The target is large ribosomal subunit protein uL14: MIGLKAKIPRSLGTASRIHCADNTGAKVVEIISVKKYRGVKNRHPRAGIGDMIIASVKKGTPEMRKQIVTGVVIRQKKEFRRPDGIRVSFEDNAVVLIDETGIPKGSEIKGPVARELANRFPKITSTATIVV

The starting nanobody, numbered sequentially along its chain, was: QVKLEESGGGLVQAGGSLRLSCAASERIFSDAVMAWFRQAPGAEREFVAVIVWGSGRAYYADSVKGRFTISRDNAKVTVYLQMNNLKREDTAVYFCAVYDYVRDGGRLVVKPYWGQGTQVTVSS

All structures and shifts in binding described here came from computation, not measurement.

## Variant 1: F29D/R107H

F29D/R107H was predicted to bind much better than the starting nanobody. In CDR3, Arg107 had only grazed target Thr101, whereas His107 lay against target Tyr37 and made a backbone hydrogen bond to target Arg120. Position 29, in CDR1, had no stable contact before or after. The contacts point toward His107, but neither change was tested alone. Both were carried forward as the running best.

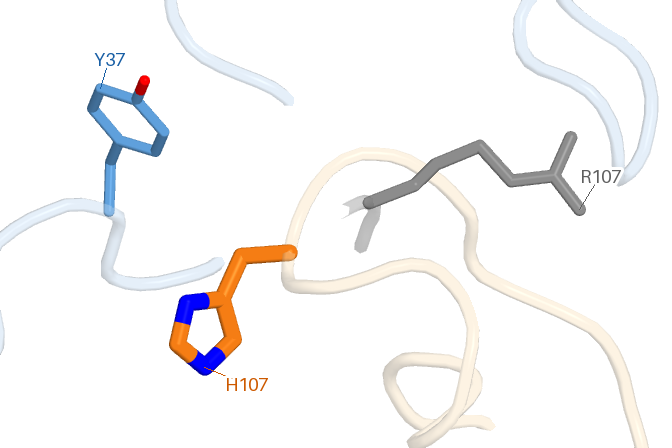
R107H beside target Tyr37, with the old binder laid onto the new pose (old side chain gray, new orange, target blue). Dashes in these pictures mark polar contacts in a single prediction; the text counts only contacts that most of the models share.

## Variant 2: Y101E

With Y101E in CDR3, predicted binding became far worse. Tyr101 had rested on target Lys35 and hydrogen-bonded to the target's Lys36 backbone and Arg120. Glutamate kept only the Lys35 contact, suggesting that a complementary charge could not replace the ring's reach and surface.

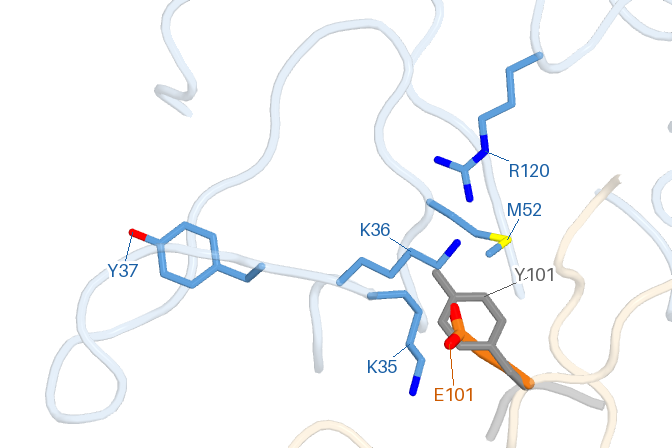
Y101E with target Lys35, Lys36, Tyr37, Met52 and Arg120.

## Variant 3: V52F

The CDR2 change V52F was predicted to bind much worse than the running best. Val52 had touched target Ile32, and with phenylalanine the nanobody could not be placed reliably. The ring may have been too large, though no dependable contacts could confirm this.

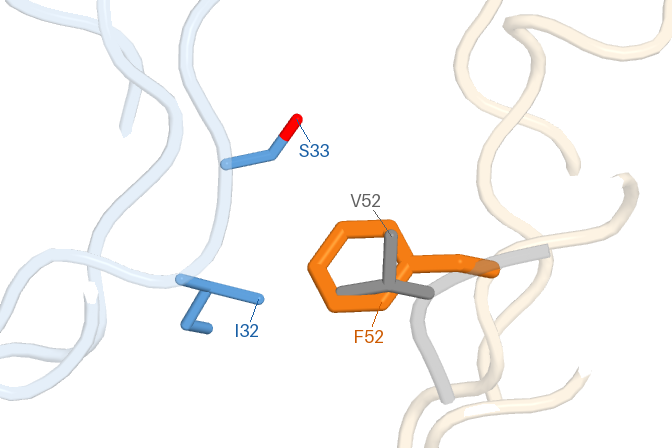
V52F beside target Ile32 and Ser33.

## Variant 4: V50F

V50F, also in CDR2, made modelled binding far worse. Like valine, phenylalanine met target Ile32 and Ile68. Some contacts formed elsewhere, but binder Tyr59 left target Ile32, and binder Asp31 and His107 lost hydrogen bonds. The extra bulk probably shifted the surrounding interface.

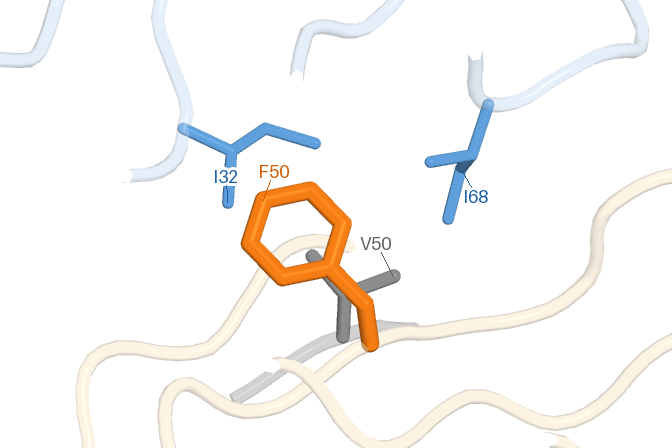
V50F with target Ile32 and Ile68.

## Variant 5: Y59R/L108F

Together, Y59R/L108F gave much worse predicted binding. Binder position 59 traded packing against target Ile32 for a salt bridge to target Glu30. Position 108 moved from target Arg120 to Tyr37, and binder His107 lost its hydrogen bond to Arg120. Either change could have been responsible.

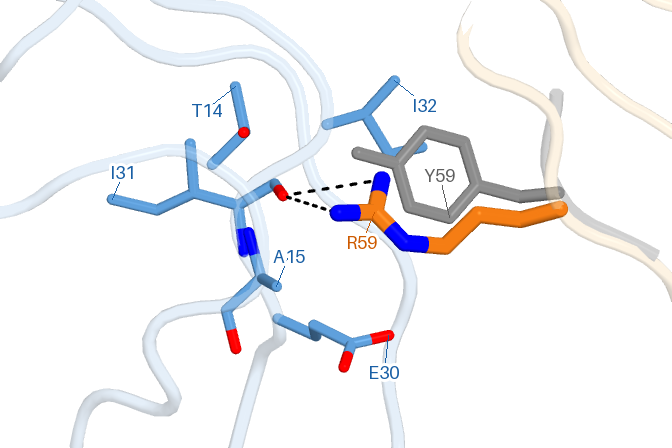
Y59R near target Thr14, Glu30 and Ile32.

## Variant 6: V33Q

V33Q was expected to bind far worse. In CDR1, Val33 had sat against target Ile32 and Ile54, while the variant had no trustworthy placement. Glutamine's longer, polar side chain plausibly suited this spot poorly, since isoleucine side chains offer an amide no hydrogen-bonding partner.

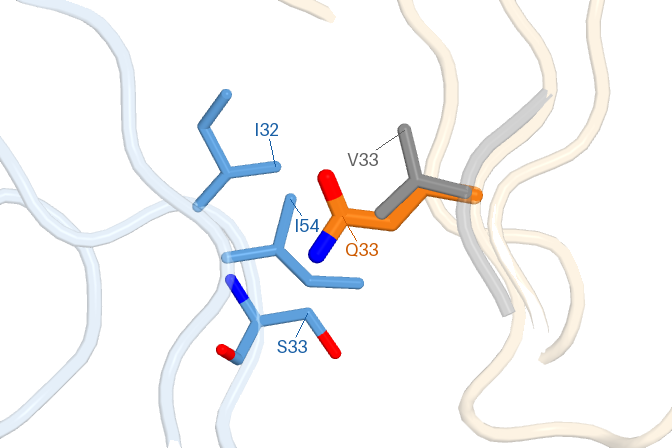
V33Q laid onto the earlier pose, with target Ile32, Ser33 and Ile54.

## Variant 7: Y101N

For Y101N, the prediction was much worse binding. Asparagine still touched target Lys35 but lacked tyrosine's hydrogen bonds, and binder Asp31 lost its hold on target Lys35 and Lys36. As with glutamate, a smaller polar residue seemed unable to do tyrosine's job.

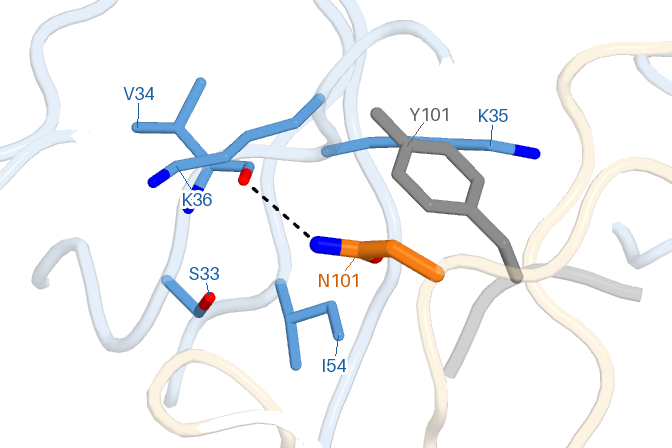
Y101N with target Ser33 through Lys36 and Ile54, the old binder laid onto the new pose.

## Variant 8: V50I/S55K

The pair V50I/S55K was predicted to bind far worse. Binder Val50 had contacted target Ile32 and Ile68, while binder Ser55 had no consistent partner. No reliable complex emerged to explain the result. Crowding at position 50 would agree with V50F, but the added lysine could also have mattered.

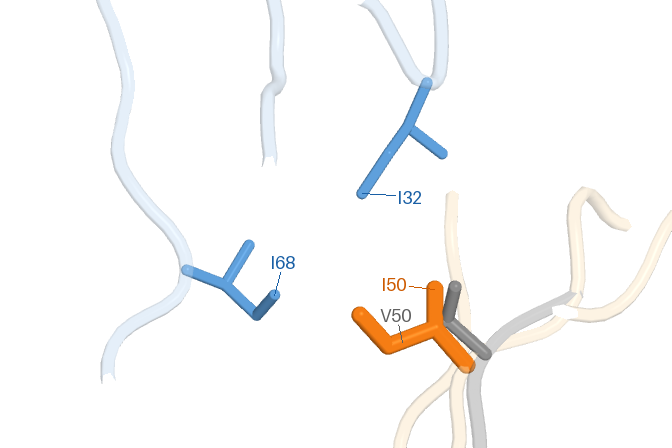
V50I beside target Ile32 and Ile68.

## Variant 9: P112L

P112L was predicted to bind better and became the running best. In CDR3, Pro112 had made no lasting contact, whereas the backbone of Leu112 hydrogen-bonded to target Glu100. Proline lacks a backbone NH and restricts the chain, so replacing it may have enabled this bond. Meanwhile, target Lys35 exchanged its salt bridges with binder Asp31 and Asp100 for one with binder Asp29.

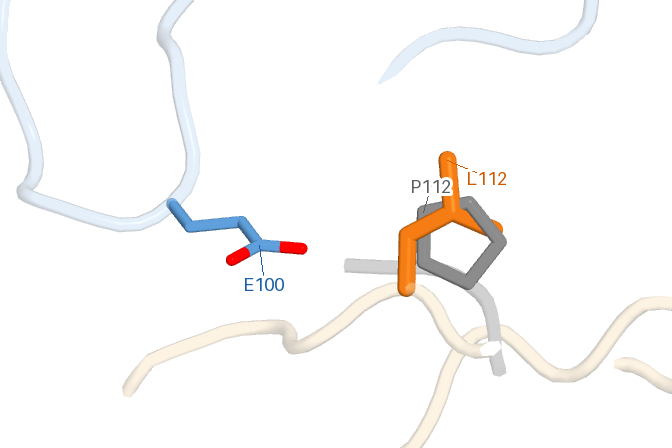
P112L next to target Glu100.

## Variant 10: L108M

L108M left predicted binding about the same and was not kept. Like leucine, methionine touched target Met52 and made a backbone hydrogen bond to target Arg120, though it gave up contact with target Lys35. A flexible hydrophobic side chain of similar size apparently served equally well.

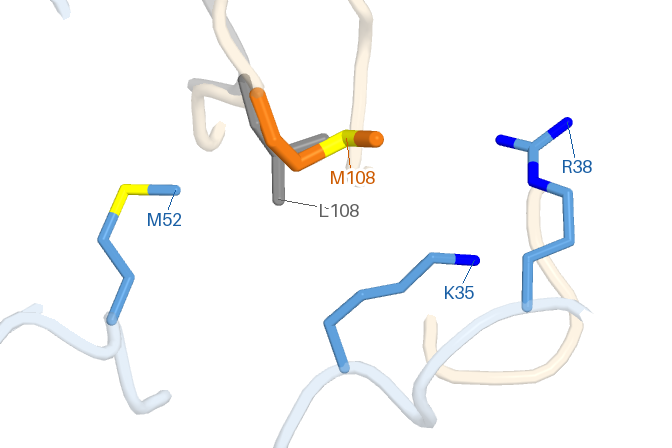
L108M with target Lys35, Arg38 and Met52.

## Variant 11: D31Y/V52S

With D31Y/V52S, the nanobody was predicted to bind much worse, and in a different orientation. Binder Asp31 had engaged target Ser33, Val34 and Lys35, but Tyr31 instead met target Asp84 and Ile86. Binder Ser52 lost valine's contact with target Ile32. Altering both footholds may have unseated the original arrangement, although their effects could not be separated.

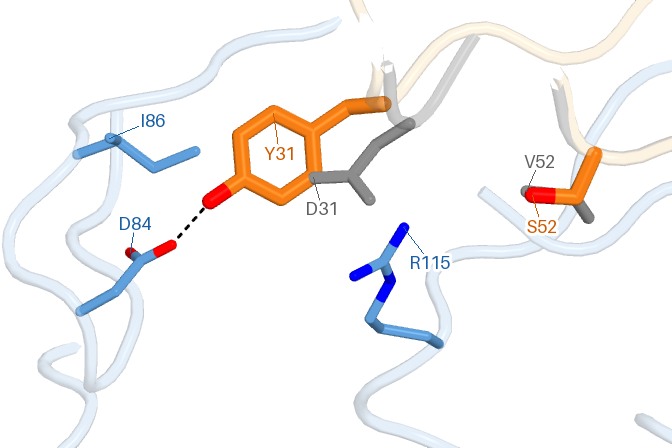
D31Y/V52S with target Asp84, Ile86 and Arg115, the old binder laid onto the new pose.

## Variant 12: D31N/L108I

D31N/L108I led to far worse computed binding. Both positions kept their backbone hydrogen bonds, yet 31 no longer lay against target Val34 and Lys35, nor 108 against target Lys35 and Met52. Removing a negative charge near lysine, moving a side-chain branch closer to the backbone, or both may have loosened the fit.

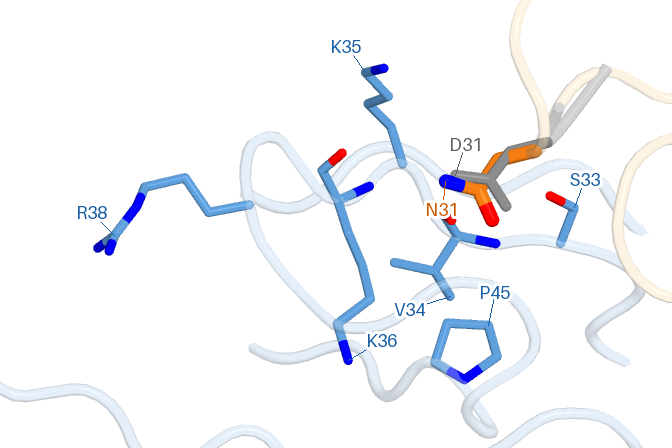
D31N with target Ser33 through Lys36, Arg38 and Pro45.

## Variant 13: L112F

After L112F, predicted binding was essentially unchanged, so leucine stayed. Phenylalanine preserved the backbone hydrogen bond to target Glu100 and added packing against that residue. This suggested that the backbone mattered more here than extra side-chain surface.

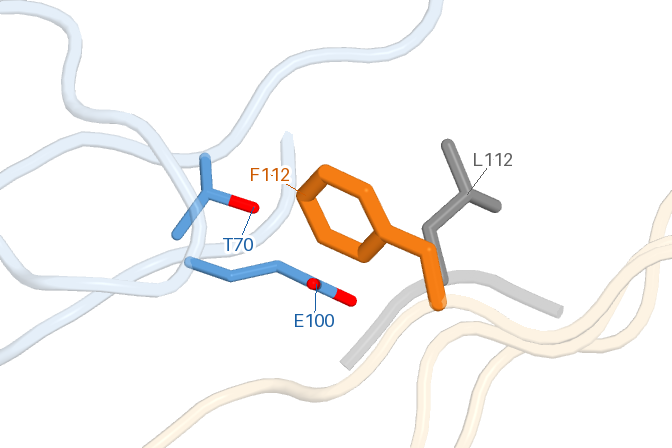
L112F beside target Thr70 and Glu100.

## Variant 14: V110I/L112P

V110I/L112P was predicted to bind much worse. In CDR3, Ile110 kept valine's contacts with target Ile54 and Thr70 and added target Lys35 and Met52. The restored Pro112 touched target Glu100 but lost the hydrogen bond, and binder Tyr99 lost its bond to the target's Ile68 backbone. Given variant 9, proline was the likelier cause.

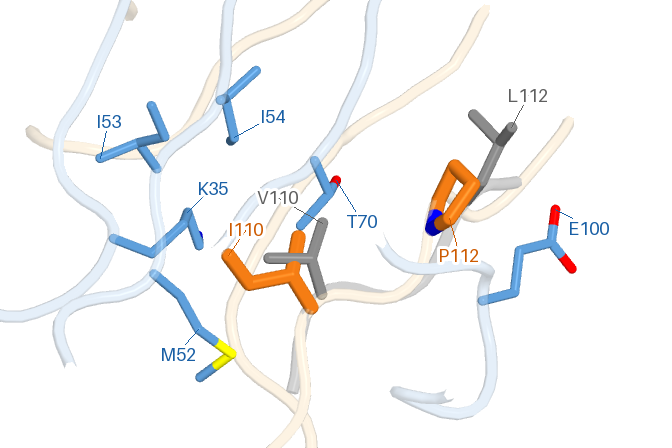
V110I/L112P with target Lys35, Met52, Ile54, Thr70 and Glu100.

## Variant 15: Y101L

Y101L made predicted binding far worse. By now, binder Tyr101 lay against target Lys35 and Ile54 and hydrogen-bonded to the target's Ser33 backbone. The leucine variant could not be positioned with confidence. Taken with the glutamate and asparagine results, this implied that neither polarity nor hydrophobicity alone was enough.

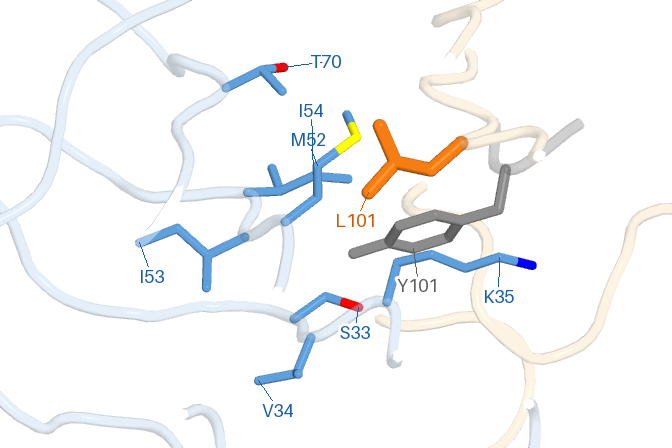
Y101L among target Ser33, Lys35, Met52, Ile54 and Thr70.

## Variant 16: V110I

On its own, V110I was predicted to bind better and was kept. Isoleucine retained the contacts with target Ile54 and Thr70 and also reached target Met52, its extra carbon probably filling spare hydrophobic space. Binder Tyr101 gained a hydrogen bond to target Ser33. The loss in variant 14 therefore appeared to come from proline, alone or in combination.

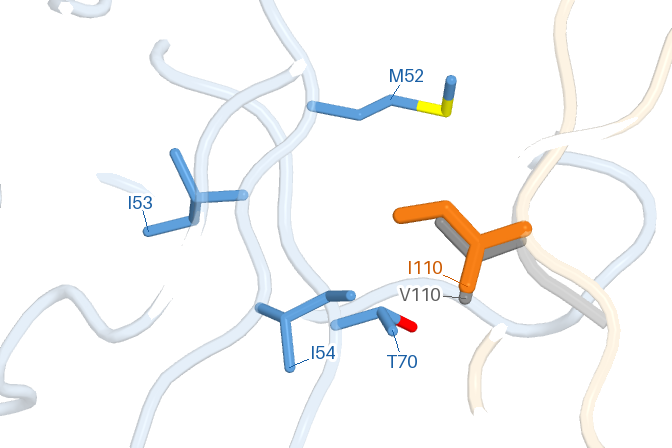
V110I with target Met52, Ile53, Ile54 and Thr70.

## What the target wants from a binder

The best design overall was variant 16, which carried F29D/R107H/V110I/P112L and was predicted to bind much better than the start, with a confidently modelled interface.

Its sequence was: QVKLEESGGGLVQAGGSLRLSCAASERIDSDAVMAWFRQAPGAEREFVAVIVWGSGRAYYADSVKGRFTISRDNAKVTVYLQMNNLKREDTAVYFCAVYDYVRDGGHLVIKLYWGQGTQVTVSS

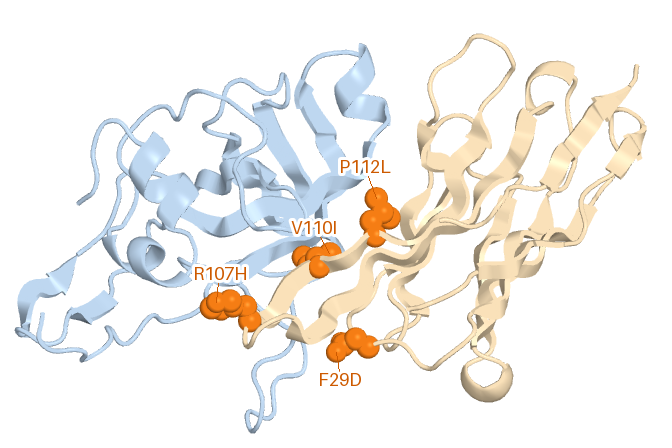
The final complex, with the target pale blue, the binder pale orange and side chains that differ from the start as orange spheres.

The predictions favored closely fitted hydrophobic side chains over target Ile32, Ile54 and Ile68. Binder Val33, Val50 and Val52 supplied the compact ones, alongside the aromatic Phe37, Phe47, Tyr59 and Tyr99. Every variant that made one of those valines larger or polar fared worse, though some carried a second change. Extra size did help at binder position 110, where isoleucine reached target Met52.

Around target Ser33 to Lys36, the predictions favored tyrosine at binder position 101, offering both a ring and a hydroxyl. Aspartates at 29 and 31 also suited this lysine-bearing stretch, although neither was tested alone. Leucine or methionine served at binder position 108, and leucine or phenylalanine at 112 let the backbone bond to target Glu100.

The changes to avoid, on these predictions, were crowding or adding polarity to the valine cluster, replacing binder Tyr101, and putting proline at 112.